Client: The target is the small subunit of molybdopterin synthase: MATVNFLGPINKKSISVTCSSLKELKEFLSEDKDLKEWLSLCAVAVNDKIVSSLDIKLKDDDVVNLLPPVSGG

The starting nanobody, numbered sequentially along its chain, is: EVQLVESGGGVVQPGGSLRLSCAASGFTVGDYAMSWVRQAPGKGPEWVSSISSGRDATMYADSVKGRFTISRDNSKNTLYLQMNSLRPEDTALYYCAKDHALSGNFDRSSQGTLVTVSS

Computed backbone of the complex, before any changes:
């Protein structure tokens, strides 16, 4: 499973996911109405590298960081 | 009317296993993300696991990763949680919820099912 970290003000504990791609992950997280709008604003890093494509496949032990626009980064 | 009925809880020893069931009515389980949320004595609700609408993508809290498995059977309109390698800290009242409930916020319309892990 890949790990998802919610950085900055969202204040959620990390989760583990079986999603096979960032596209699938974003779709799954967007089903949560508390997160839906927040997620559309986040940058995404996979294994500490910012990515610009949702076509990134996720492997076991991958780390996805969700970076809100108001974070210092 | 949306109804969720949990069952399958009980008392088990550490290292034991339980399978929880959540029978749904008033909606089709496969059309929504479904979640398990638990509440330990004296604590607030804690999200445990979710399964996606229409797909079998799953999510787990780090504390249950590799030990719990969420699933559903659309022909029975039922959600399941297979809990393995149970620990005393898994002791809680377990609820299923329509939608993700990642924040622990959900419309509580059921009694839940109690899981006690104790030697």
């Amino acid at each position: 499973m890949a790990t998802v970290n919610f950085l900055g003000p969202i204040n959620k504990k990390s989760i583990s996911v079986t999603c096979s791609s960032l596209k699938e992950l974003k779709e799954f997280l967007s089903e949560d109405k508390d997160l839906k709008e927040w997620l559309s604003l986040c940058a995404v890093a996979v294994n500490d590298k910012i990515v610009s494509s949702l076509d990134i496949k996720l492997k076991d032990d991958d780390v996805v960081n969700l970076l809100p626009p108001v974070s210092g980064g | 009317e949306v109804q969720l009925v949990e069952s399958g809880g009980g008392v088990v020893q550490p290292g034991g296993s339980l399978r929880l069931s959540c029978a749904a009515s008033g909606f089709t389980v496969g059309d929504y993300a479904m979640s398990w949320v638990r509440q330990a004595p004296g604590k607030g609700p804690e999200w445990v696991s979710s399964i996606s609408s229409g797909r079998d993508a799953t999510m787990y809290a780090d504390s249950v990763k590799g030990r719990f498995t969420i699933s559903r059977d659309n022909s029975k309109n039922t959600l399941y949680l297979q809990m393995n390698s149970l620990r005393p800290e898994d002791t809680a009242l377990y609820y299923c919820a329509k939608d993700h409930a990642l924040s622990g916020n959900f419309d509580r319309s059921s009694q839940g099912t109690l899981v006690t892990v104790s030697s």

Consultant: Every structure and binding outcome here is a computational prediction, not a measurement.

Client: Binder Ser52 rests against the target's Phe28, and binder Arg55 grazes its Glu24. What does changing serine 52 to isoleucine and arginine 55 to aspartate do to predicted affinity?

Consultant: It lowers it sharply, leaving no reliable binding pose. Isoleucine may crowd Phe28, or aspartate may repel Glu24. The starting design remains the baseline.

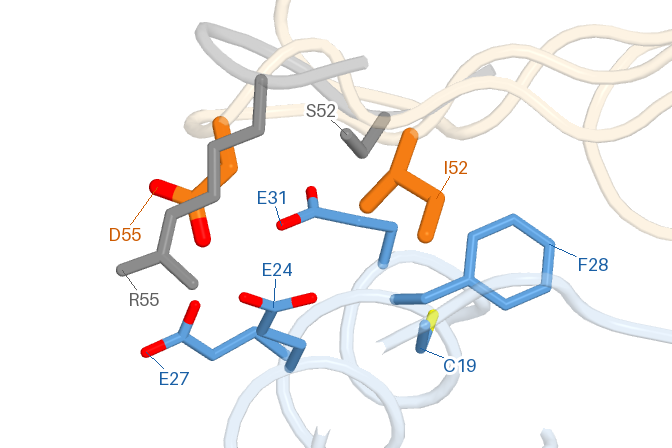
Serine 52 to isoleucine and arginine 55 to aspartate, with old side chains gray, new ones orange, and target residues, including Glu24 and Phe28, blue. Only one of the repeated predictions is pictured each time, with dashes for its possible hydrogen bonds; only those that persist from model to model count as bonds in the text.

Client: Binder Ile51 only brushes the target's Phe28. Does isoleucine 51 to tyrosine strengthen predicted binding?

Consultant: No, it stays about the same, so the baseline stands. Tyrosine hardly reaches Phe28 either, and a new hydrogen bond from binder Lys65 to target Ser16 brings no evident benefit.

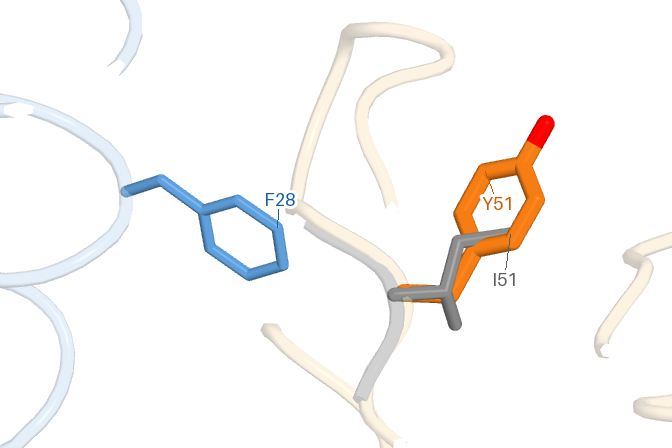
Isoleucine 51 to tyrosine, beside target Phe28.

Client: Binder Ser53 hydrogen-bonds to target Glu31, while binder Leu102 touches target Leu35 and makes a backbone hydrogen bond to Asp32. Are serine 53 to aspartate and leucine 102 to arginine gain-of-affinity substitutions?

Consultant: No, predicted affinity falls steeply, and no dependable pose emerges. Aspartate probably repels Glu31, and arginine may suit the greasy surface at Leu35 poorly.

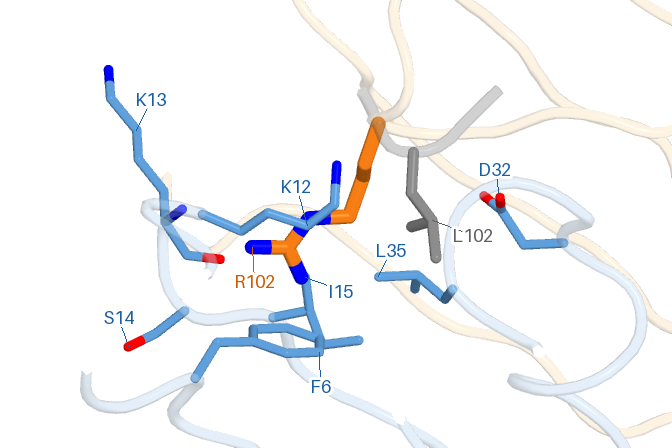
Leucine 102 to arginine, overlaid on the earlier pose near target Phe6, Lys12 and Leu35.

Client: Back at the target's Phe28 and Glu24, what do serine 52 to tryptophan and arginine 55 to histidine do to affinity?

Consultant: They greatly lower predicted affinity, with no convincing pose. Both bulkier replacements for Ser52 fare badly, suggesting limited room, but Arg55 changes each time too.

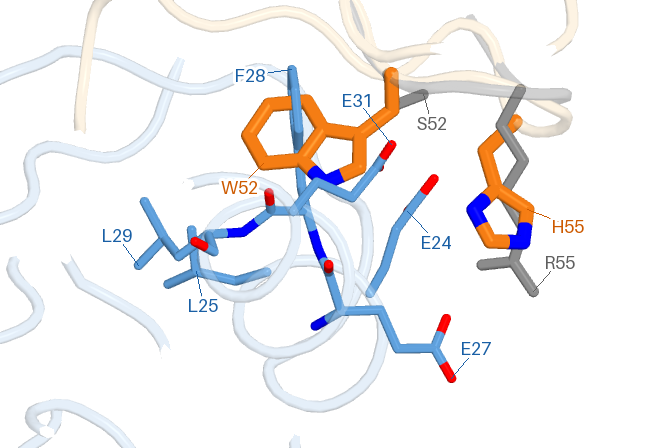
Serine 52 to tryptophan and arginine 55 to histidine, overlaid on the earlier pose near target Glu24 and Phe28.

Client: Do isoleucine 51 to leucine and arginine 55 to glycine, replacing light contacts with those same target residues, strengthen binding?

Consultant: No, modelled binding gets weaker and the pose becomes uncertain. Such faint contacts don't explain the loss, though glycine might loosen the loop or remove an attraction to Glu24.

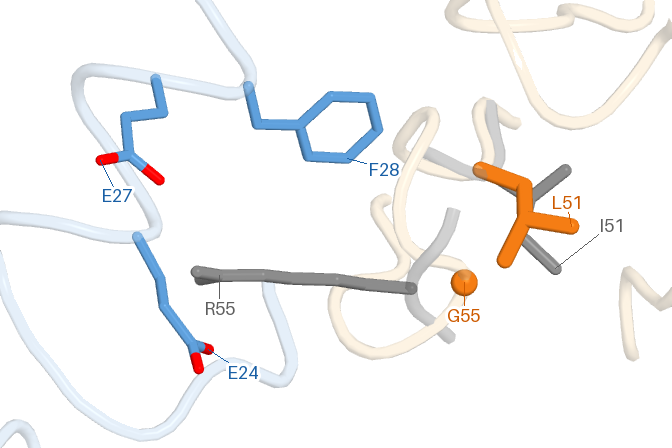
Isoleucine 51 to leucine and arginine 55 to glycine, with target Glu24, Glu27 and Phe28.

Client: Binder His100 lies against target Phe28, Glu31 and Asp32, hydrogen-bonding to Phe28's backbone. Binder Ala101 skims Asp32. Is histidine 100 to leucine with alanine 101 to serine a gain in affinity?

Consultant: Yes, predicted affinity improves, and this variant becomes the baseline. Leu100 keeps those neighbors without the hydrogen bond, and Ser101 still skims Asp32. Binder Leu102 gains contact with target Phe6, while binder Ser103 loses its hydrogen bond to target Asp34. Nonpolar leucine may fit Phe28 better, but neither substitution is tested alone.

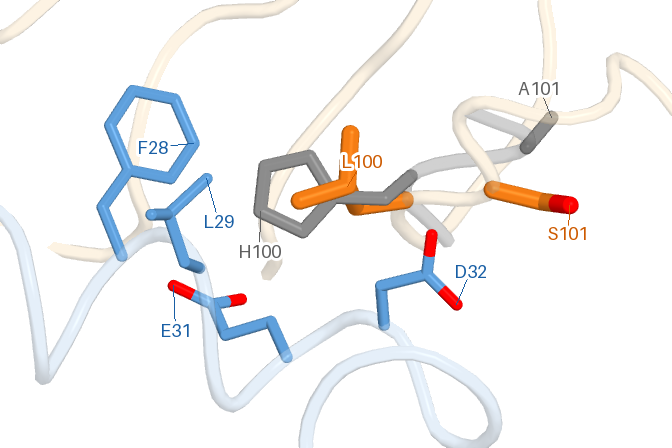
Histidine 100 to leucine and alanine 101 to serine, with target Phe28, Glu31 and Asp32.

Client: What does isoleucine 51 to methionine, at the fringe of target Phe28, do to affinity?

Consultant: Nothing meaningful; predicted affinity holds steady, and isoleucine stays. Methionine's contact is equally marginal, suggesting this side chain contributes little directly.

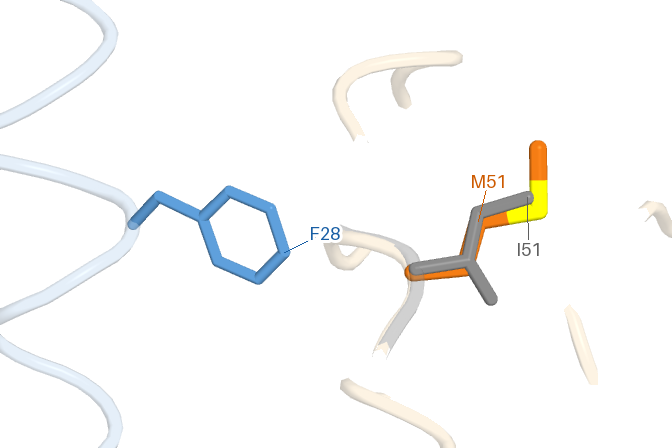
Isoleucine 51 to methionine, beside target Phe28.

Client: Does serine 53 to alanine, replacing the hydrogen-bond partner of target Glu31, strengthen binding?

Consultant: No, computed binding stays about the same. Alanine has no lasting target contact, so that hydrogen bond appears dispensable.

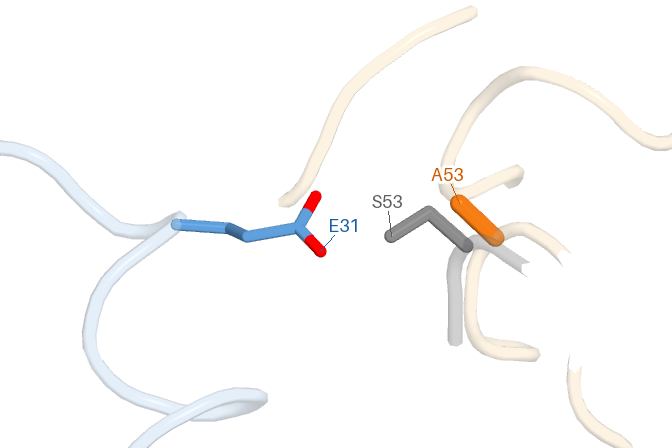
Serine 53 to alanine, beside target Glu31.

Client: Is serine 53 to glycine, at that same contact, a gain-of-affinity substitution?

Consultant: No, predicted affinity is essentially unchanged. Glycine also makes no persistent contact, again suggesting the hydroxyl adds little. The baseline keeps serine.

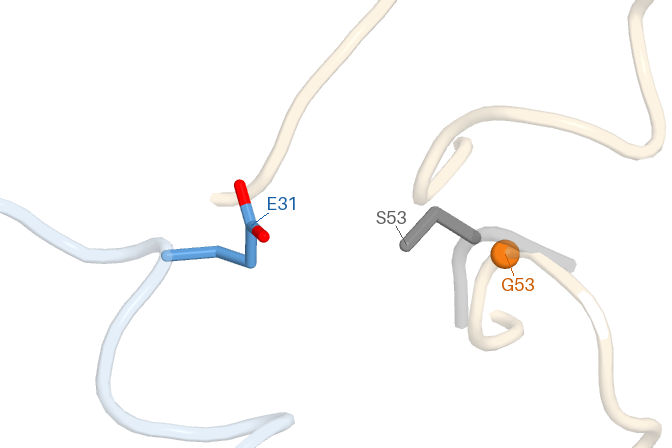
Serine 53 to glycine, beside target Glu31.

Client: Binder Ser50 and Leu100 both meet the target's Phe28, and Leu100 also meets its Glu31 and Asp32. What do serine 50 to phenylalanine and leucine 100 to tyrosine do to affinity?

Consultant: They lower predicted affinity drastically, leaving no trustworthy pose. Two added rings probably overfill the space around Phe28, although either alone could be responsible.

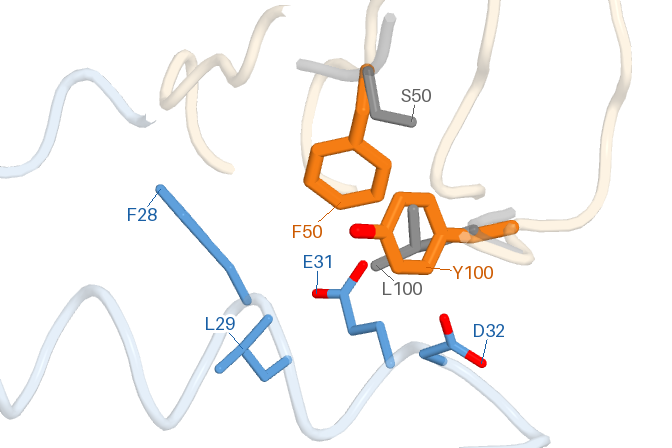
Serine 50 to phenylalanine and leucine 100 to tyrosine, with target Phe28, Glu31 and Asp32.

Client: Binder Ser103 just reaches target Lys12. Does serine 103 to lysine, together with leucine 100 to proline beside target Phe28, strengthen binding?

Consultant: No, predicted binding gets much weaker, without a credible pose. Proline could distort the loop, and lysine could repel Lys12.

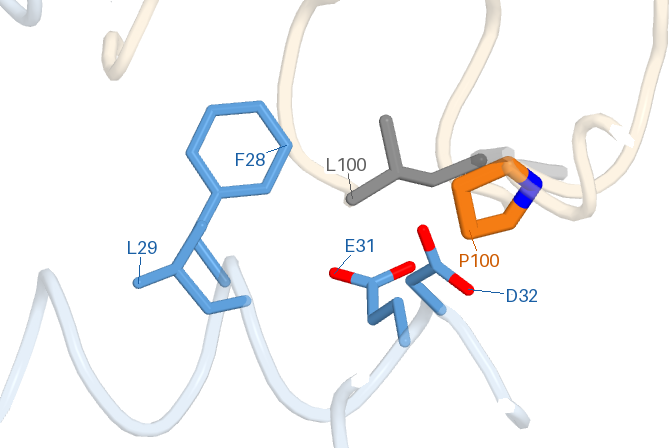
Leucine 100 to proline, overlaid on the earlier pose near target Phe28, Glu31 and Asp32.

Client: Is serine 53 to aspartate alone, at the hydrogen bond to target Glu31, a gain-of-affinity substitution?

Consultant: No, it reduces predicted affinity. Aspartate puts a negative charge close to Glu31's own. Since alanine and glycine are tolerated, repulsion is a likelier cause than the missing hydrogen bond.

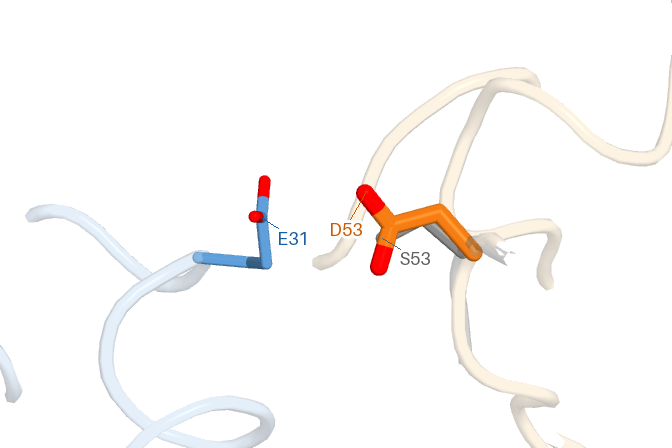
Serine 53 to aspartate, beside target Glu31.

Client: Binder Thr58 hydrogen-bonds to target Thr18 through backbone and side chain. Binder Leu102 now touches target Phe6, Ile15 and Leu35. What do threonine 58 to glutamine and leucine 102 to valine do to affinity?

Consultant: They lower predicted affinity. Gln58 keeps the backbone bonds but only leans on Thr18 with its side chain, and the shorter Val102 misses Ile15. Binder Ser50 also loses target Phe28, and binder Ala57 loses target Cys19 and Glu24. New contacts from binder Ser53 and Ser103, to target Glu31 and Lys12 respectively, apparently cannot compensate.

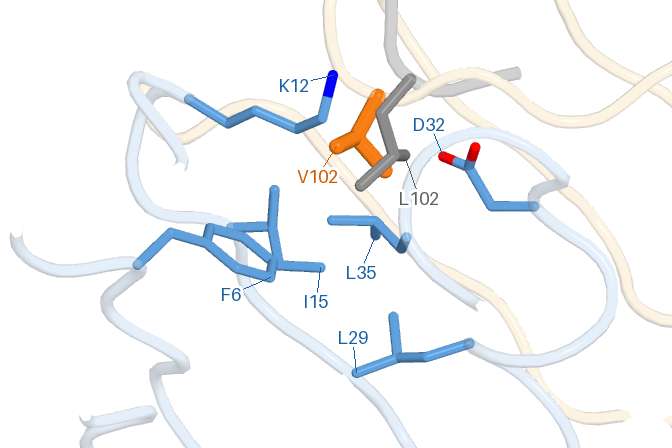
Leucine 102 to valine, with target Phe6, Ile15 and Leu35.

Client: Binder Asp56 makes only glancing contact with target Thr18. Does aspartate 56 to glycine strengthen binding?

Consultant: Yes, it strengthens predicted binding and joins the baseline. Glycine has no consistent target contact, so contacts don't explain the gain. It may ease the loop's turn, or help by removing negative charge near an acidic surface.

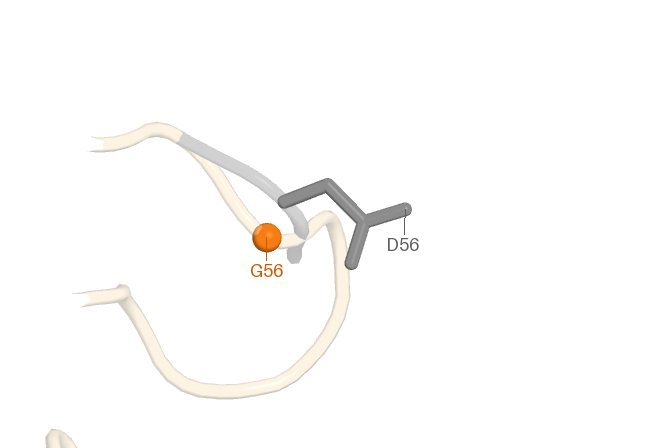
Aspartate 56 to glycine, with no target residue close enough to draw.

Client: Binder Met59 nestles among target Ile15, Val17, Phe28 and Leu29, while binder Ser103 grazes target Lys12. Are methionine 59 to leucine and serine 103 to aspartate gain-of-affinity substitutions?

Consultant: Yes, predicted affinity improves, and both enter the baseline. Leu59 touches only Val17 and Phe28. Asp103 forms a salt bridge with Lys12, despite sitting near the target's negative Asp34, and binder Leu102 now touches Lys12 too. The charge pair is a plausible cause, but leucine's share cannot be separated out.

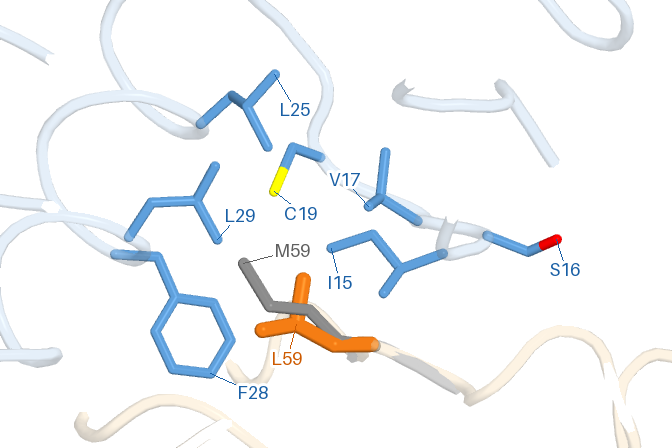
Methionine 59 to leucine, with target Ile15, Val17, Phe28 and Leu29.

Client: What does leucine 59 to asparagine, against target Val17 and Phe28, do to affinity?

Consultant: It lowers predicted affinity severely, and no reliable pose remains. Asparagine is close to leucine in size but polar, so this patch probably needs a hydrophobic partner.

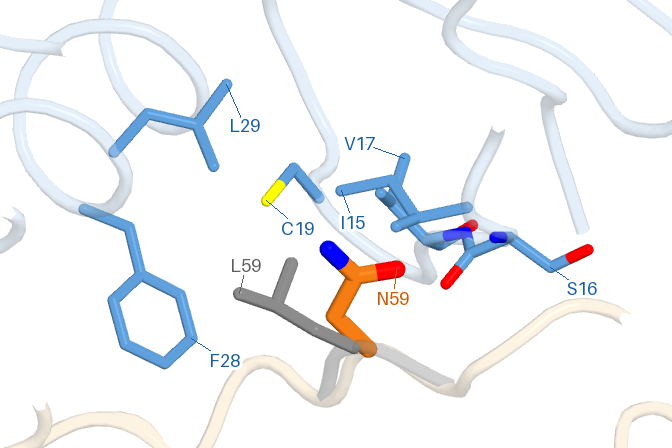
Leucine 59 to asparagine, overlaid on the earlier pose near target Val17 and Phe28.

Client: Binder Arg55 now forms a salt bridge with the target's Glu24 and a hydrogen bond to its Ser20. Does arginine 55 to threonine, with leucine 59 to serine at that hydrophobic patch, strengthen binding?

Consultant: No, modelled binding is far weaker, with no well-defined pose. Threonine lacks arginine's charge and reach, and serine offers little nonpolar surface, so either could contribute.

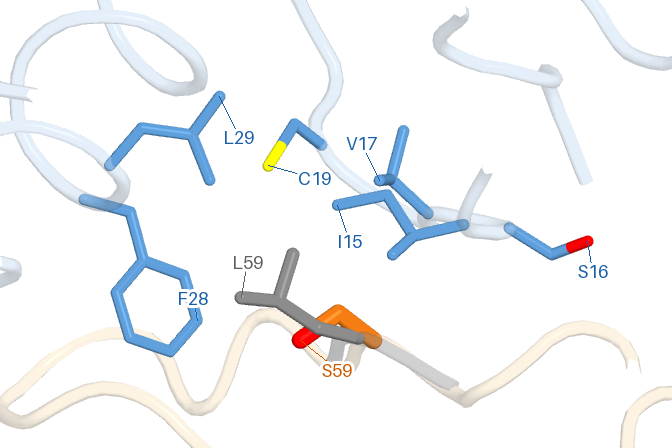
Leucine 59 to serine, overlaid on the earlier pose near target Val17 and Phe28.

Client: Which design comes out best overall?

Consultant: The one combining aspartate 56 to glycine, methionine 59 to leucine, histidine 100 to leucine, alanine 101 to serine and serine 103 to aspartate. It has a confidently modelled interface and is predicted to bind far better than the start: EVQLVESGGGVVQPGGSLRLSCAASGFTVGDYAMSWVRQAPGKGPEWVSSISSGRGATLYADSVKGRFTISRDNSKNTLYLQMNSLRPEDTALYYCAKDLSLDGNFDRSSQGTLVTVSS

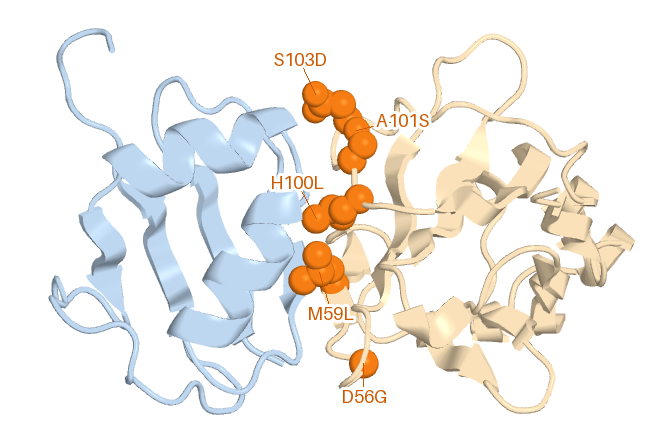
The whole final complex, with the target pale blue, the binder pale orange and side chains that differ from the start as orange spheres.

Client: So what does this target want from a binder?

Consultant: The predictions favor nonpolar cover for the target's helical Phe28, with leucines at binder positions 59 and 100 and small residues at 50, 52 and 57. Another leucine at 102 spans target Phe6, Ile15 and Leu35, while binder Thr58 and Tyr60 pair their backbones with target Thr18 and Ser16.

They also favor complementary charges, with binder Arg55 facing target Glu24 and binder Asp103 facing target Lys12, plus glycine at 56. Position 51 accepts tyrosine or methionine, and 53 accepts small neutral residues.

They argue most directly against a polar side chain at 59 or a negative one at 53. Bulk at 50 or 52, tyrosine or proline at 100, and positive charge at 102 or 103 also look unfavorable, though that evidence comes only from paired substitutions.